# Mutating a nanobody against a bacterial carrier domain-containing protein

The target is a carrier domain-containing protein from Bacteria.

Target sequence: MKEKIVAIIREMAAEYGWSVVSDFSDDTVLLESGLDSLGFAILVARLEEELQYDPFSMMDEPVYPRTLGEFVAVYERYAS

Starting nanobody, numbered sequentially along the chain: QVQLVESGGGLVQAGGSLRLSCAASGRTSSTKVMGWFRQAPGKEREFVAAIQVNLGFTYYADSVKGRFTISRDNAKNTVYLQMNSLKPEDTAVYYCAAALRYDLPYYEGGYDYWGQGTQVTVSS

All structures and binding effects described here are computed, not measured.

## Y102I

The first candidate, Y102I in the nanobody's CDR3, underperforms the starting design, our baseline, in silico. Y102 lies against the target's A41, V44, A45 and D54 and hydrogen-bonds to D54. With isoleucine, the nanobody cannot be placed reliably on the target. A shorter, branched side chain with no hydroxyl probably sacrifices both reach and the polar link.

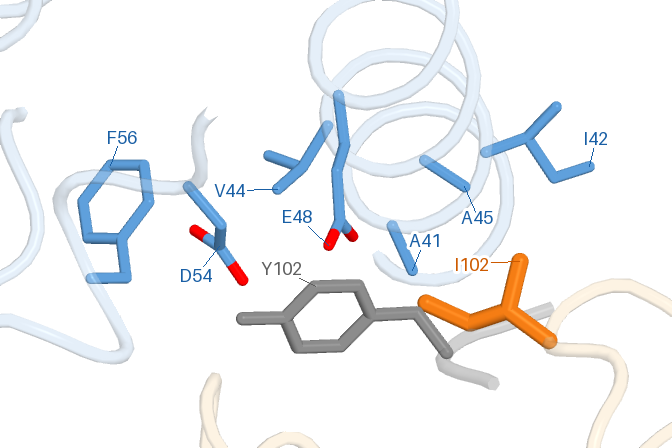
Y102I near target A41, V44, A45 and D54, with the old side chain gray, the new one orange and target residues blue. Each close-up shows one of several predicted models, with close polar atoms joined by dashes; the text counts only contacts that most of the models share.

## D103N

D103N, also in CDR3, is predicted to weaken binding. The aspartate rests against target I42, while the asparagine variant has no dependable binding position. The swap removes a charge but keeps nearly the same shape, so that contact alone does not explain the loss.

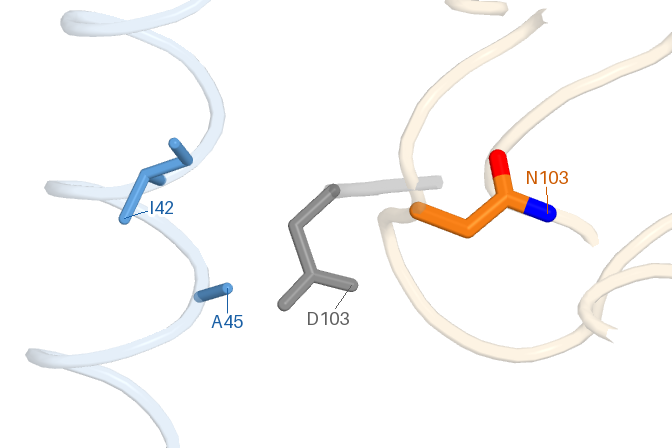
D103N overlaid on the baseline pose, near target I42 and A45.

## F57L

In CDR2, F57L is computed to be unfavorable. The phenylalanine meets target L31, S37 and F40, and replacing it leaves the complex uncertain. Leucine is still hydrophobic, but may be too short to span this patch.

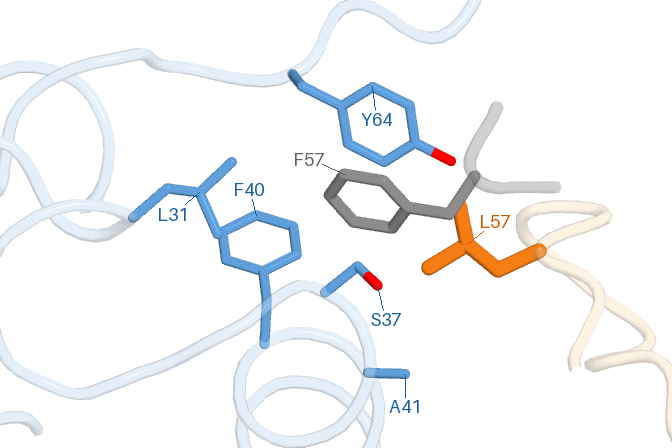
F57L beside target L31, S37 and F40.

## Y59M

The Y59M candidate is predicted to bind worse than the baseline. Y59, in CDR2, hydrogen-bonds to the backbone of target S37 and leans on L38. Methionine offers neither a rigid ring nor a hydroxyl, which may be why no convincing arrangement emerges.

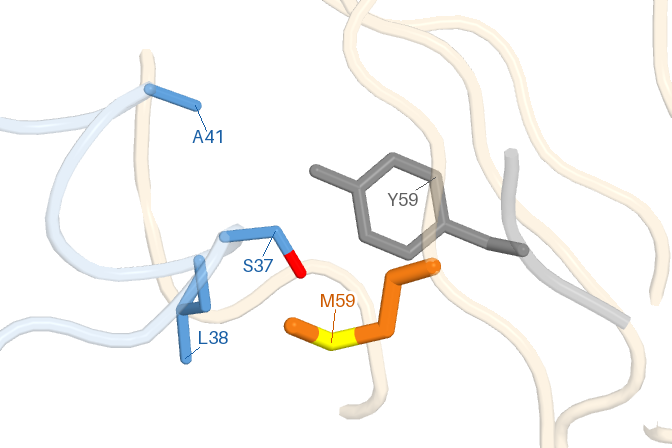
Y59M near target S37, L38 and A41.

## L55V

Shortening a CDR2 side chain with L55V is expected to hurt. L55 nestles among target F40, A41, V44 and F56, a thoroughly hydrophobic group. The valine variant cannot be positioned with confidence, plausibly because it reaches less far into that group.

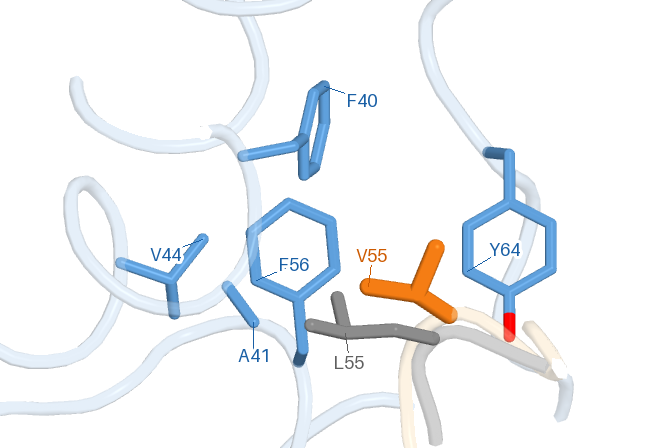
L55V overlaid on the baseline pose, among target F40, A41, V44 and F56.

## G56A

G56A underperforms in silico. This CDR2 glycine has no persistent contact with the target, yet adding a methyl group leaves the binding mode unresolved. Contacts offer no explanation, though the loop may need a backbone shape that glycine adopts more easily.

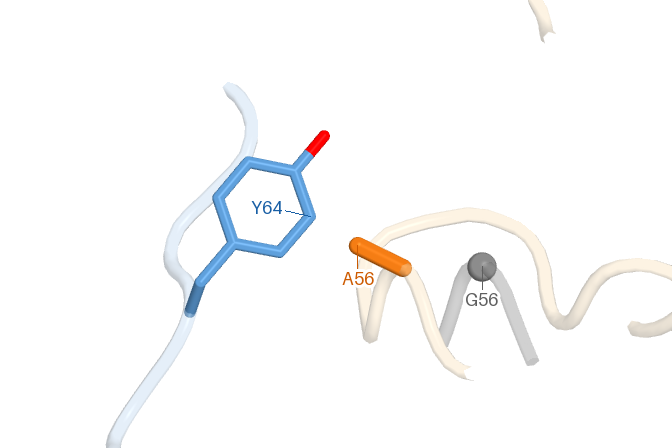
G56A with target Y64 nearby.

## Y59G

Removing the CDR2 side chain through Y59G is computed to be unfavorable. Glycine has nothing to replace the tyrosine's hydrogen bond to target S37 or its packing against L38, and the complex becomes poorly defined. As with methionine, the missing ring and hydroxyl are likely causes.

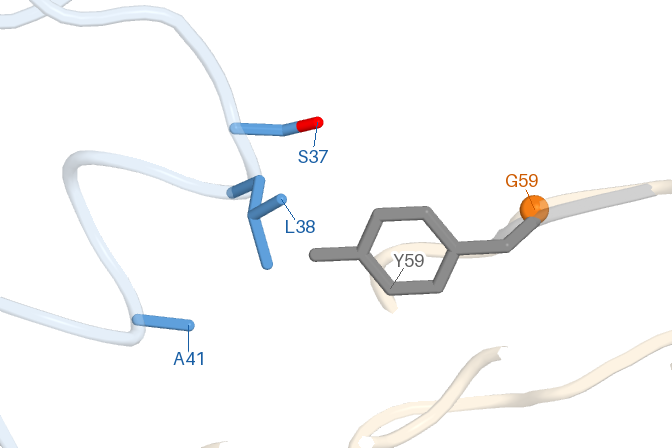
Y59G overlaid on the baseline pose, near target S37 and L38.

## Y102F

Y102F is predicted to weaken binding. The ring that lies along target A41, V44 and A45 survives this CDR3 mutation, but the hydroxyl suited to bonding with target D54 does not, and no reliable pose is found. Together with Y102I, this suggests that hydrophobic bulk is not enough here.

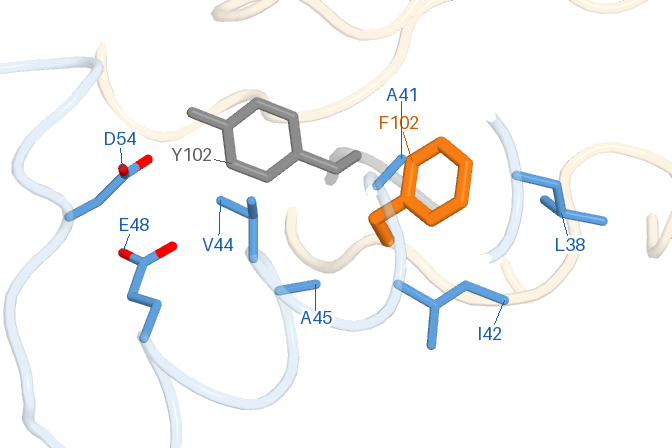
Y102F beside target A41, V44, A45 and D54.

## Y59E

With Y59E, the nanobody is predicted to bind worse, and its placement is again uncertain. Glutamate would bring a charge next to hydrophobic target L38 and cannot normally donate a hydrogen bond to the S37 backbone. Three quite different replacements now point to a preference for tyrosine's ring, its hydroxyl or both.

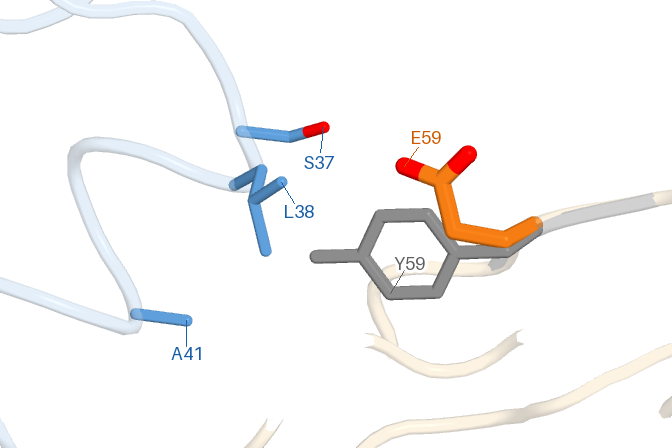
Y59E overlaid on the baseline pose, near target S37 and L38.

## V33T

V33T, in CDR1, outperforms the starting design in silico and becomes the baseline. Neither valine nor the similarly shaped but more polar threonine touches the target consistently, and the nanobody's Y102 loses its contact with target A45. The contacts do not account for the gain, which could come from an indirect effect on the loop.

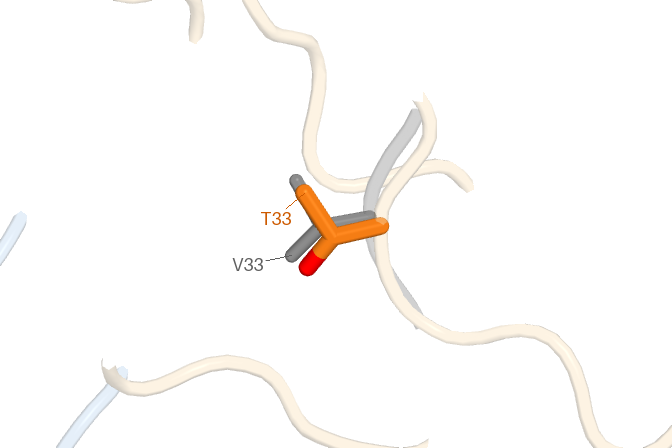
V33T, with no target residue close enough to be drawn.

## N54L

On the V33T baseline, N54L is predicted to bind far worse. This CDR2 asparagine sits against target F56, so leucine might seem a natural partner, but the variant has no trustworthy pose. Asparagine's flat, polar amide may suit the space or the loop's shape in a way leucine cannot.

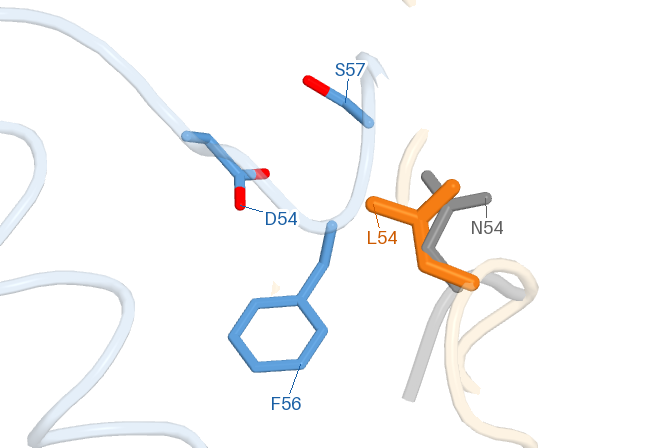
N54L overlaid on the baseline pose, near target D54, F56 and S57.

## K32Y

The CDR1 mutation K32Y is computed to be strongly unfavorable. K32 forms salt bridges with the target's acidic E48 and D54. Neutral tyrosine cannot reproduce that charge pairing, which probably explains why the complex is no longer well defined.

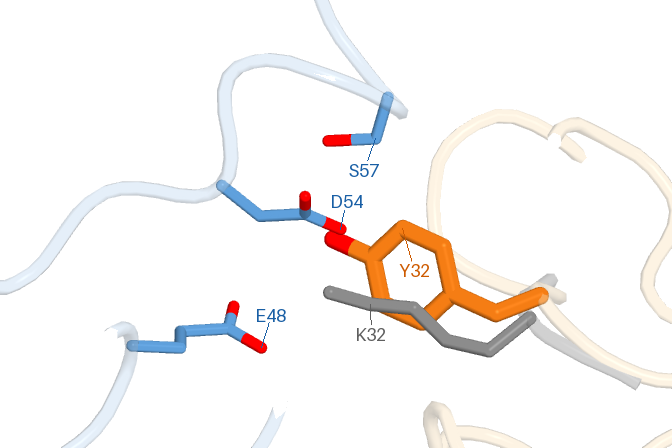
K32Y overlaid on the baseline pose, facing target E48 and D54.

## K32E

Reversing the charge with K32E is expected to hurt greatly, and yields no credible binding arrangement. Glutamate gives up the salt bridges and would place a negative charge beside target E48 and D54. Since neutral tyrosine also fares much worse, the simplest inference is that this site needs the positive charge.

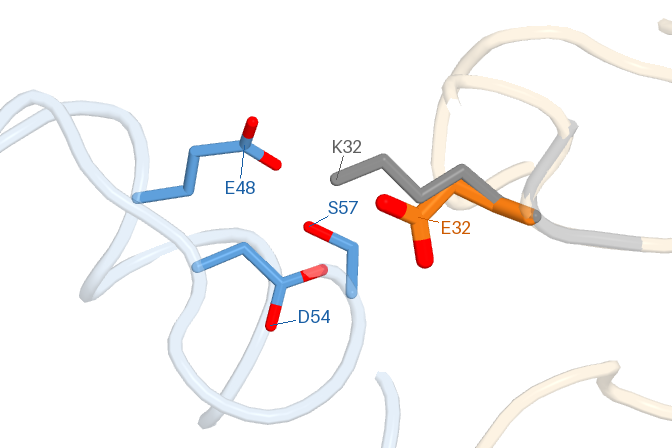
K32E overlaid on the baseline pose, facing target E48 and D54.

## T31I

T31I is predicted to strengthen binding and joins V33T in the baseline. This CDR1 position has no lasting target contact as either threonine or isoleucine, so direct contacts cannot explain the result. The larger, nonpolar side chain might influence how the loop presents the neighboring K32.

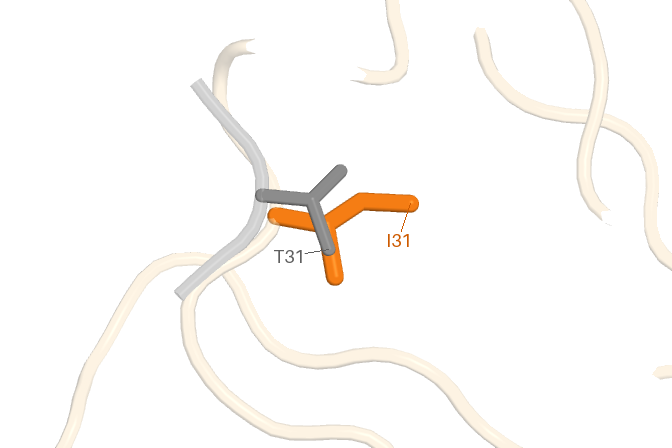
T31I, with no target residue close enough to be drawn.

## Y102F with T31I and V33T

Tried on the updated baseline, Y102F underperforms by a wide margin in silico. Here the tyrosine contacts target A41, V44 and D54, still hydrogen-bonding to D54, while phenylalanine again leaves the pose in doubt. A loss in both backgrounds strengthens the case that the hydroxyl matters.

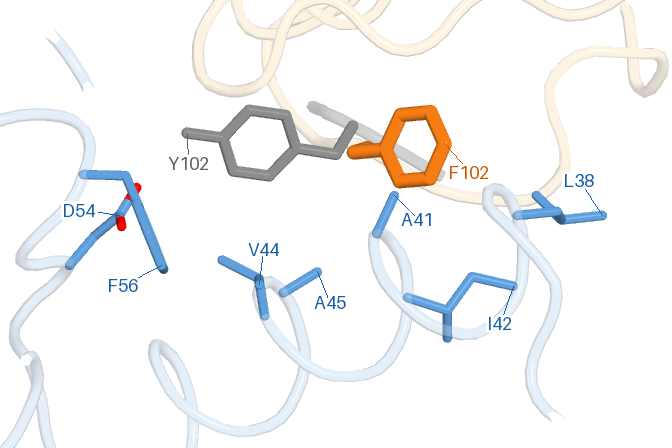
Y102F near target A41, V44 and D54.

## Q52N

Q52N, in CDR2, is computed to be favorable and is carried forward with T31I and V33T. Both glutamine and asparagine only graze target A41, but the nanobody's L55 gains a contact with target V44 that the preceding baseline lacks. The shorter amide may let the loop settle more snugly against the helix.

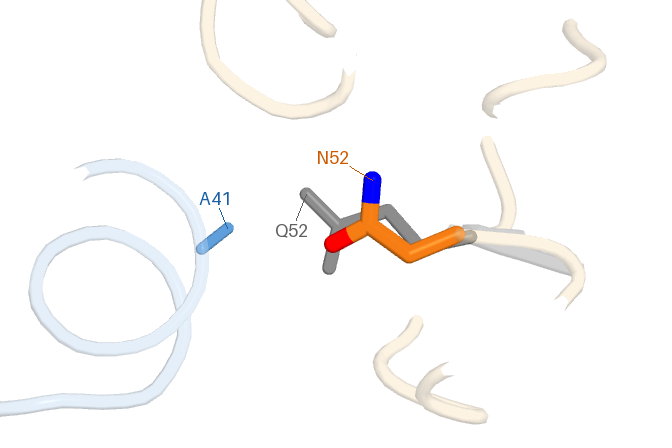
Q52N near target A41.

## N54G

Against the triple-mutant baseline, N54G is predicted to weaken binding. The asparagine's packing against target F56 gives way to faint contact between glycine and target F56 and Y64. With leucine also unfavorable, this CDR2 position seems to need a side chain of particular shape and polarity.

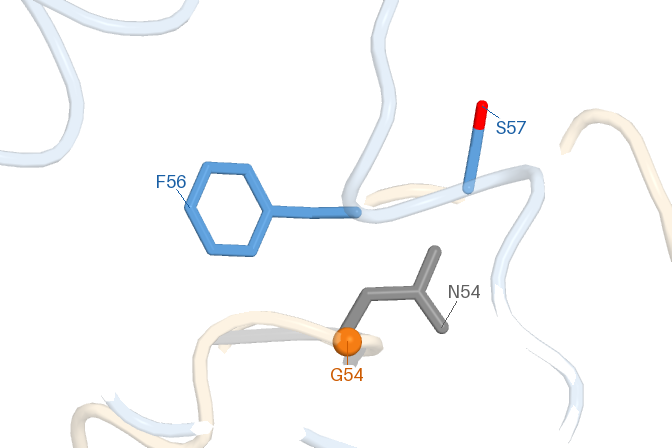
N54G near target F56 and S57.

## F57R

The F57R candidate underperforms the baseline in silico. Arginine keeps the phenylalanine's contacts with target L31, S37 and F40, and the nanobody even gains hydrogen bonds, from N54 to the target's F56 backbone and from Y59 to its S37 backbone. The contacts alone therefore do not explain the decline. Considering leucine too, this largely nonpolar patch probably prefers an aromatic ring at this CDR2 position.

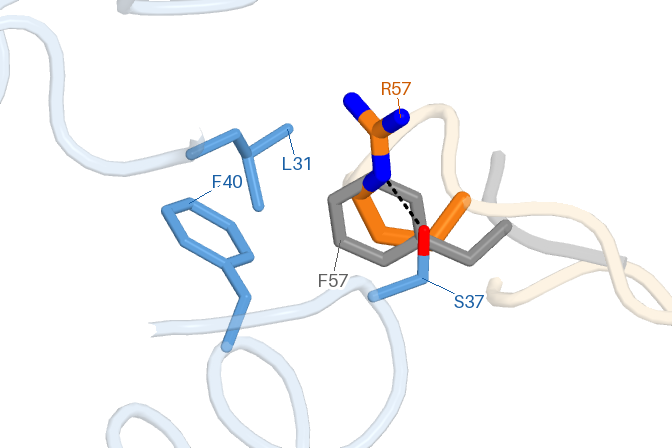
F57R beside target L31, S37 and F40.

## The resulting design

The best design carries T31I, V33T and Q52N. It is predicted to bind far better than the starting nanobody, although confidence in its modelled interface is only moderate.

Final sequence: QVQLVESGGGLVQAGGSLRLSCAASGRTSSIKTMGWFRQAPGKEREFVAAINVNLGFTYYADSVKGRFTISRDNAKNTVYLQMNSLKPEDTAVYYCAAALRYDLPYYEGGYDYWGQGTQVTVSS

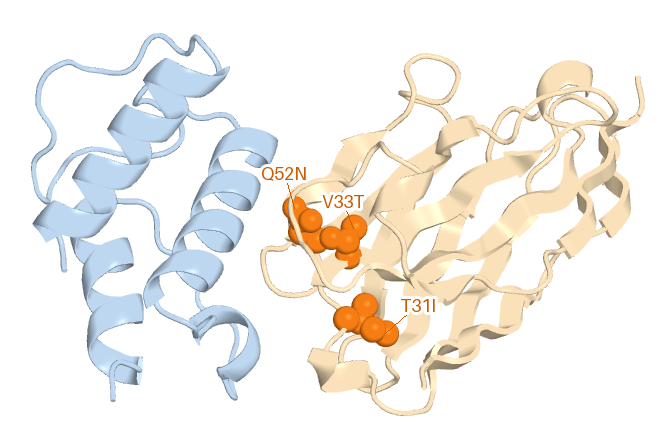
The whole final complex, with the target pale blue, the nanobody pale orange and the side chains that differ from the start as orange spheres.

## What this target wants from a binder

The predictions favor pairing the target's acidic E48 and D54 with a positive side chain at nanobody position 32, supplied here by lysine. They also favor tyrosine at 102, with its ring against target A41 and V44 and a hydrogen bond to D54.

Along the hydrophobic surface, the preferred nanobody residues are leucine at 55, against target A41, V44 and F56, and phenylalanine at 57, against target L31, S37 and F40. Tyrosine at 59 covers target S37 and L38, though its backbone hydrogen bond is absent from the final model. Asparagine at 54 against target F56, glycine at 56, and aspartate at 103 against target I42 and A45 are also preferred over the alternatives tried. The nanobody's P105 meets target L38 but was never varied.

The computed outcomes argue against removing the charge at 32 or 103, dropping the hydroxyl at 102, shortening 55, replacing the rings at 57 and 59, or swapping out 54 or 56. The predicted gains come instead from positions with little or no target contact, where isoleucine at 31, threonine at 33 and asparagine at 52 are favored.